User: The target is CowN, the N(2)-fixation sustaining protein from Campylobacterales.

Target sequence: MNETTDRYVTFANIDCYKYASEVLDGIIEVTTDEKFNNQFWDTFKSKIPQTYRDKNPDEKVLYLVCANVFYIEELFEVSKHERGLEIMKKCEYDCC

Starting minibinder: MSIEQRERANELFNRAAAAIRERNPGMSEDEFWEVKKEVREAFTEAMEHNEDELEEILAYFLS

Structure prediction before any mutation:
Amino acid sequence: MNETTDRYVTFANIDCYKYASEVLDGIIEVTTDEKFNNQFWDTFKSKIPQTYRDKNPDEKVLYLVCANVFYIEELFEVSKHERGLEIMKKCEYDCC
Amino acid sequence: MSIEQRERANELFNRAAAAIRERNPGMSEDEFWEVKKEVREAFTEAMEHNEDELEEILAYFLS
């Protein structure tokens, strides 16, 4: 058992799949308003893995989010979804 | 703007973000966000004017 580095280990586990799932929650919330929805977001939502809907997000959920940072950040900014911006910022920094 | 141009913008933006982190490994989350926001705003402006400047913008931020 390798525990020689544990004297500095006091941190919350980063649950990247949960962050990505919460980003998807925000995207769906915003794009329910047709003002912010378009063909790009319809296509994006068709790619959302079933694992997200089963509430067991995995690497596919994270990958989808990380591959689309530019448009996700734009969406939350133009819609003024501040919680989505905060979650996306953390997800990108820690997990992408 | 075509689907191909949109995918290119997304790819170039991801490359910019990765390069910023590599050049500045101690950069805080807030600092990273602010620099990346400048890149995003420059990309958005270029695309609104239908300009093919995205690679030039990336090169500027990576210089």

Expert: Every structure and binding outcome here is a prediction from a modeled interface, not a measurement.

User: Should the binder's K36A variant bind worse than the starting design?

Expert: Yes, it is predicted to bind far worse. Lys36, on the binder's second helix, forms salt bridges with target Glu73 and Glu92. Alanine leaves no reliable binding pose, probably because these acids lose their positive partner.

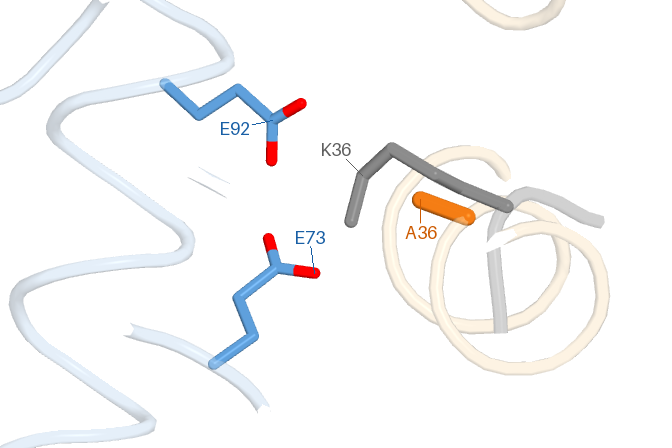
K36A is overlaid on the earlier pose, with the old side chain gray, the new one orange, and target Glu73 and Glu92 blue. In every panel, a dashed line is a polar contact in that particular model; a bond that most other predictions lack is treated as absent in the text.

User: Does F13N/N14H/R21A/E29K make the binder stickier?

Expert: No, it is modeled as less sticky. Originally, binder Phe13 rests against target Val69 and Phe70, while binder Arg21 and Glu29 meet target Tyr93. The variant's placement is uncertain, and no single mutation can be blamed.

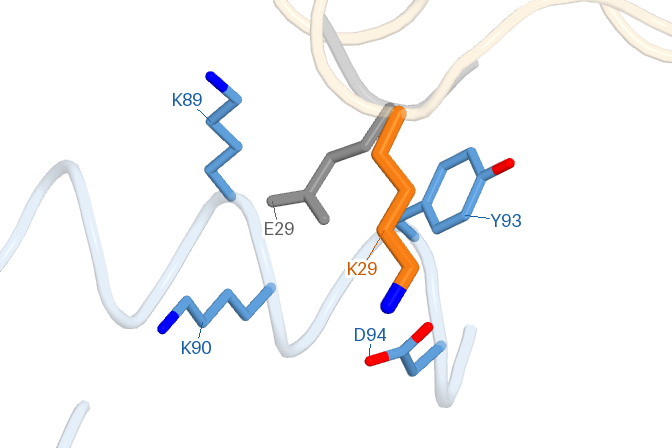
E29K is overlaid on the earlier pose near target Lys89 and Tyr93.

User: If the incumbent acquires K36R, which way does binding move?

Expert: Upward, by prediction, so K36R is carried forward. Arginine keeps the salt bridges to target Glu73 and Glu92, and its broader charged group may span them better. Nearby, binder Trp33 gains packing against target Glu92 and Tyr93.

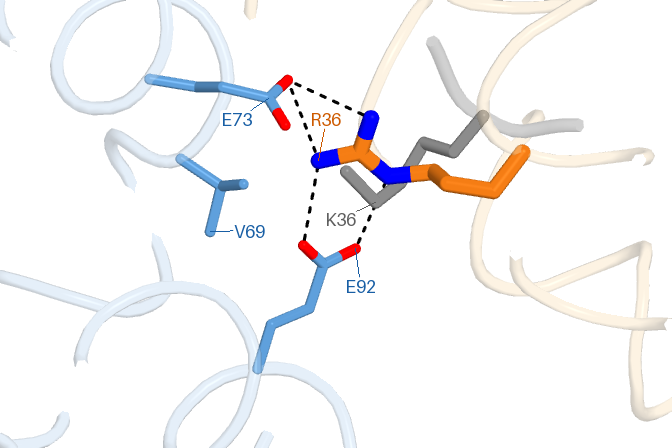
K36R is shown with target Val69, Glu73 and Glu92.

User: Should N10F/R40L bind worse than the incumbent?

Expert: Yes, far worse in the prediction. Binder Asn10 hydrogen-bonds to the backbone of target Ala67, and binder Arg40 pairs with target Glu73. Hydrophobic side chains can do neither, which may explain why the variant has no dependable pose.

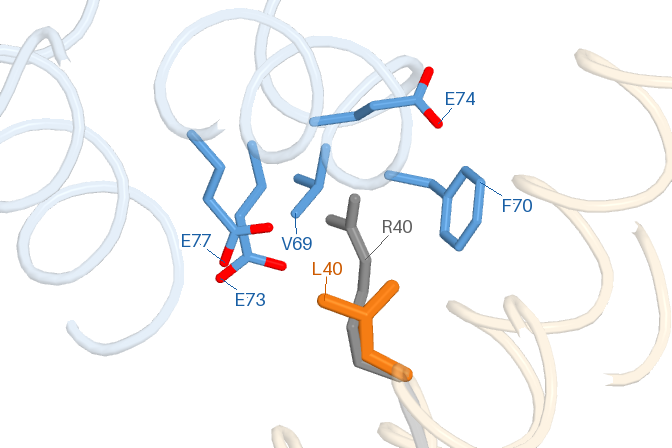
R40L is overlaid on the earlier pose near target Phe70, Glu73 and Glu74.

User: Is the binder stickier with F32A/F43N?

Expert: No, it is predicted to be far less sticky. On the second helix, Phe32 leans on target Tyr93, and Phe43 grazes target Phe70. Without these rings the binder cannot be placed reliably, perhaps because they also support its fold.

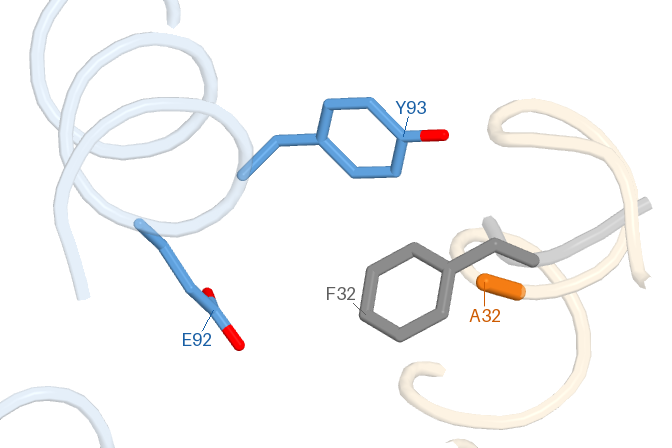
F32A is overlaid on the earlier pose beside target Glu92 and Tyr93.

User: Where would R6M/L62Q move binding?

Expert: Sharply upward in the model, and both mutations are kept. On the first helix, Arg6 contacts target Tyr71, whereas Met6 nestles against both target Phe40 and Tyr71. Binder Ile3 also gains packing, and binder Glu7 pairs with target Lys47. Flexible, nonpolar methionine plausibly suits this aromatic patch. Binder position 62 makes no lasting contact, but its contribution cannot be excluded.

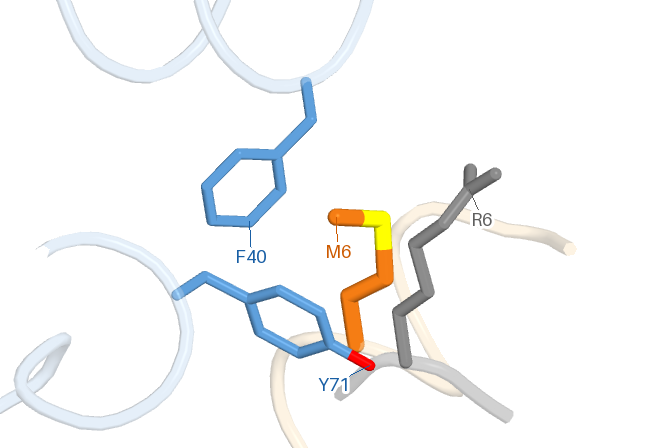
R6M is shown with target Phe40 and Tyr71.

User: Should A9Q weaken binding?

Expert: Yes, the predicted loss is large. Binder Ala9 sits against target Tyr71. Glutamine hydrogen-bonds to that tyrosine instead, but the contacts of neighboring binder Asn10 rearrange, suggesting that the extra bulk disturbs a close fit.

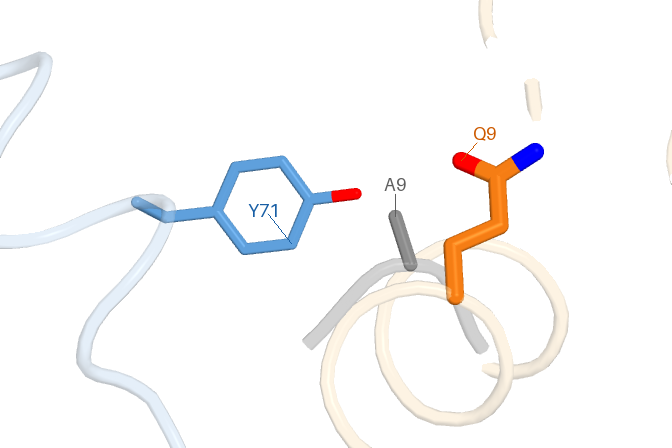
A9Q is shown with target Tyr71.

User: Does F32L make the binder stickier?

Expert: No, far less sticky, as modeled. Leucine still touches target Tyr93, but binder Trp33 loses its packing against target Glu92 and Tyr93. The phenylalanine ring may help position its neighbor.

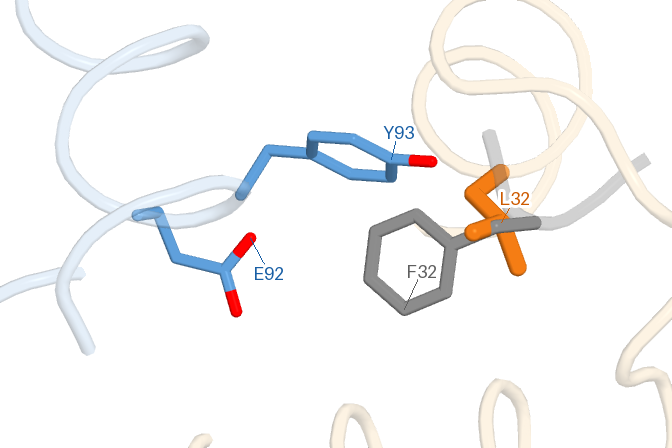
F32L is shown with target Glu92 and Tyr93.

User: If the incumbent takes on T44R, which way does binding go?

Expert: Steeply downward, by prediction. Binder Thr44 only brushes target Phe70, while arginine adds salt bridges to target Glu74 and Glu77. Binder Asn10 loses a hydrogen bond to the target backbone, but the contacts do not readily explain so large a drop.

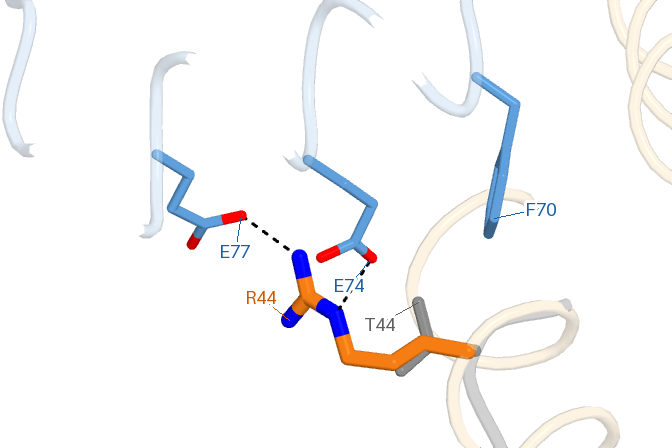
T44R is shown with target Phe70, Glu74 and Glu77.

User: Should R40H/T44R/F61Y/S63Q bind worse than the incumbent?

Expert: No, it is expected to bind better, and it becomes the incumbent. Binder His40 trades arginine's salt bridges for hydrogen bonds to target Glu73 and Glu74, while binder Arg44 pairs with target Glu74 and Glu77. Binder positions 61 and 63 make no persistent contact. Since T44R alone fares badly, its effect depends on context, and histidine may be a better neighbor for it than another arginine.

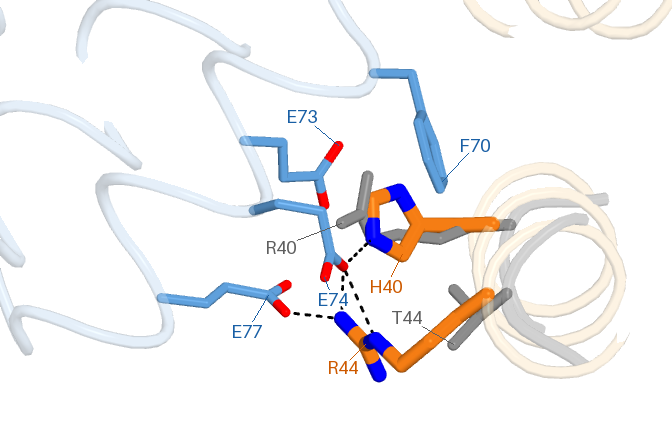
R40H/T44R is shown with target Phe70, Glu73, Glu74 and Glu77.

User: Does N10M/R21M/F32Y/R36Y add stickiness?

Expert: No, predicted stickiness falls greatly. The variant has no convincing pose. It gives up binder Asn10's hydrogen bonds, Arg21's bond to the backbone of target Tyr93 and binder Arg36's salt bridges, any of which could matter.

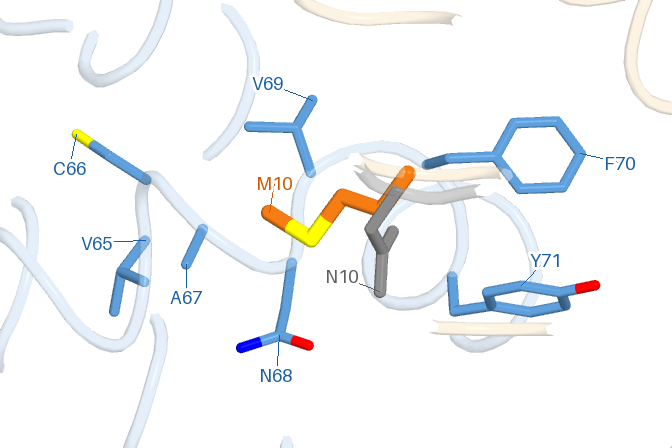
N10M is overlaid on the earlier pose near target Ala67, Asn68, Phe70 and Tyr71.

User: Which direction would binding take with E7R/F13I/R21L/R36E?

Expert: Far downward in the model. Binder Glu7 pairs with target Lys47, and binder Arg36 with target Glu73 and Glu92, so reversing their charges probably causes repulsion. With no trustworthy pose and other mutations present, the cause remains open.

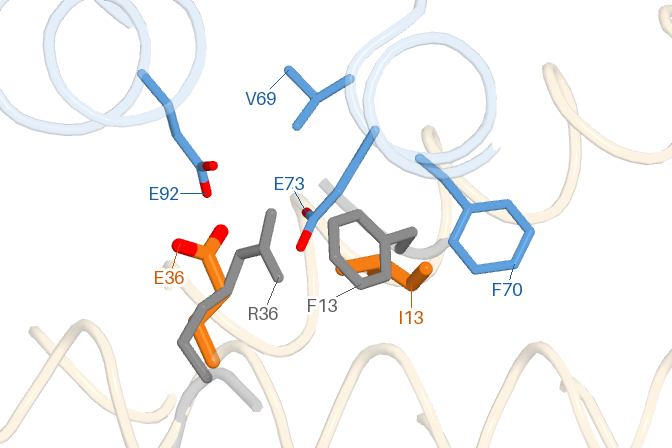
F13I/R36E is overlaid on the earlier pose with target Val69, Phe70, Glu73 and Glu92.

User: Should I3A/N14Y/R21L/F32L bind worse?

Expert: Yes, it is computed to bind far worse. In the incumbent, Ile3 lies against target Gln39 and Phe40, while binder Asn14 and Arg21 bond to the target backbone at Cys66 and Tyr93. The variant's pose is unresolved, and since F32L is harmful alone, this says little about the other mutations.

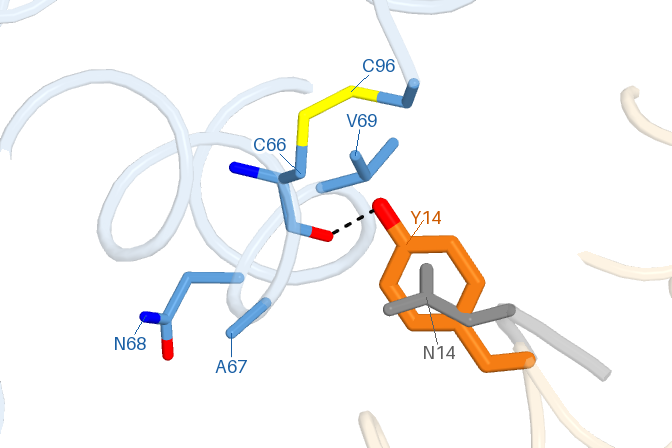
N14Y is shown with target Cys66, Ala67, Asn68 and Val69.

User: Does E29I/R44Y make the binder stickier?

Expert: No, it is predicted to be much less sticky. Binder Ile29 keeps the contact with target Tyr93. Binder Tyr44 lies against target Phe70 and Glu74 but forfeits the salt bridges to Glu74 and Glu77, which seems the likelier cost.

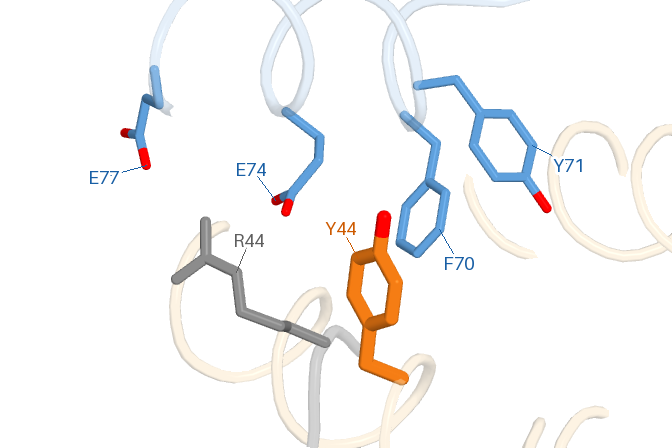
R44Y is shown with target Phe70, Glu74 and Glu77.

User: Where would E29V take binding?

Expert: Probably nowhere: the prediction stays about flat, and the incumbent stands. Valine touches target Tyr93 as glutamate does, suggesting that this contact needs no negative charge.

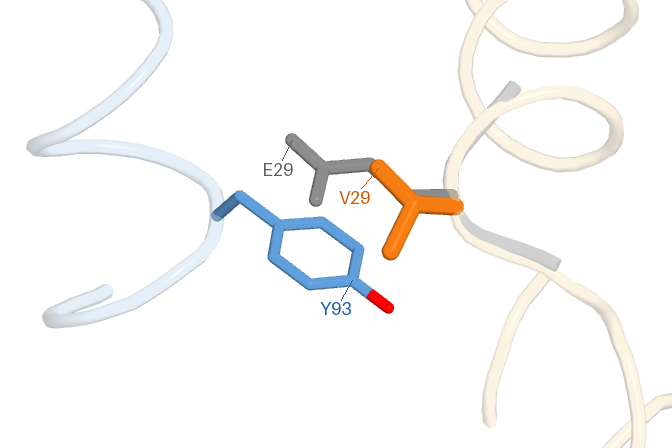
E29V is shown with target Tyr93.

User: Should W33Y/H40M bind worse than the incumbent?

Expert: Yes, worse by prediction. Binder Tyr33 retains tryptophan's packing against target Lys89 and Tyr93 and adds hydrogen bonds. Binder Met40 keeps histidine's packing but loses its hydrogen bonds to target Glu73 and Glu74. Either that loss or the smaller ring at position 33 could be responsible.

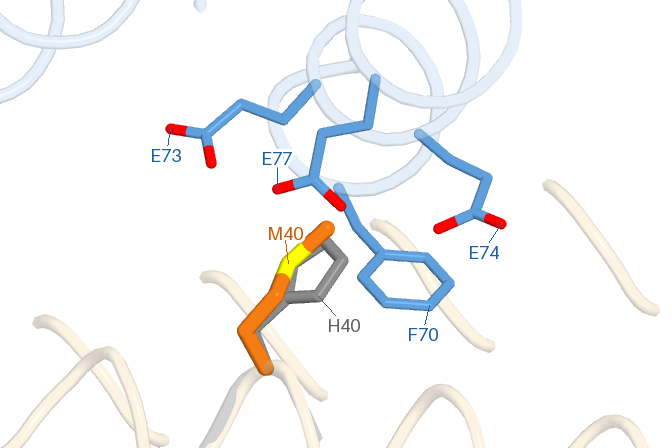
H40M is shown with target Phe70, Glu73 and Glu74.

User: Is the binder stickier with N10L?

Expert: No, it is modeled as far less sticky. Binder Asn10 hydrogen-bonds to target Asn68 and the backbone of target Phe70 and Tyr71. Leucine is similar in size yet yields no reliable pose, suggesting that the polar amide is what counts.

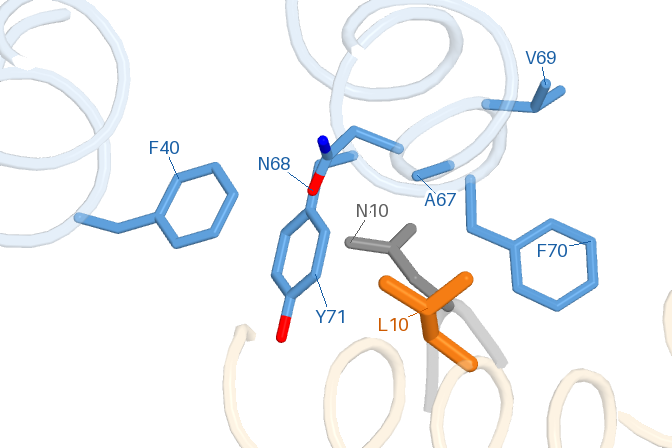
N10L is shown with target Asn68, Phe70 and Tyr71.

User: Which design comes out best overall?

Expert: The one carrying R6M/K36R/R40H/T44R/F61Y/L62Q/S63Q, which is predicted to bind far better than the start and has a confidently modeled interface.

Its sequence: MSIEQMERANELFNRAAAAIRERNPGMSEDEFWEVRKEVHEAFREAMEHNEDELEEILAYYQQ

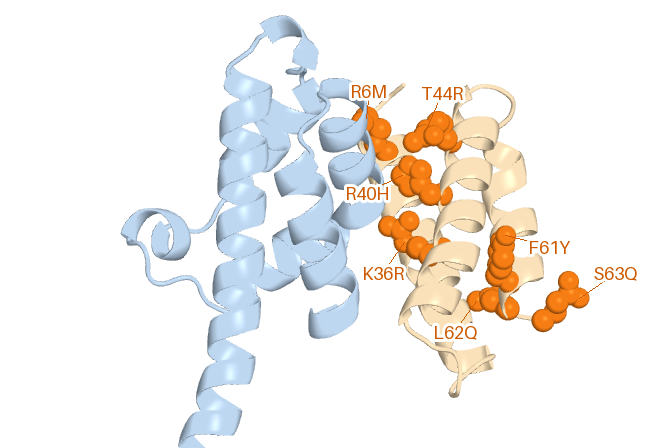
The final complex shows the target in pale blue and the binder in pale orange, with side chains that differ from the start as orange spheres.

User: What does this target want from a binder?

Expert: On the binder's first helix, the predictions favor nonpolar packing against target Phe40 and Tyr71, supplied by binder Ile3 and Met6, along with a small residue at position 9 and a hydrogen-bonding asparagine at 10. Binder Glu7, Phe13, Asn14 and Arg21 add contacts, though none is tested alone.

On the second helix, they favor aromatic Phe32 and Trp33 beside target Tyr93, and Arg36 between target Glu73 and Glu92. Binder His40 and Arg44 together appear to suit the acidic patch of target Glu73, Glu74 and Glu77, while binder position 29 tolerates valine.

The predictions argue against removing the binder's positive charge at 36, making 10 hydrophobic, putting glutamine at 9 or leucine at 32, and adding Arg44 on its own while Arg40 remains.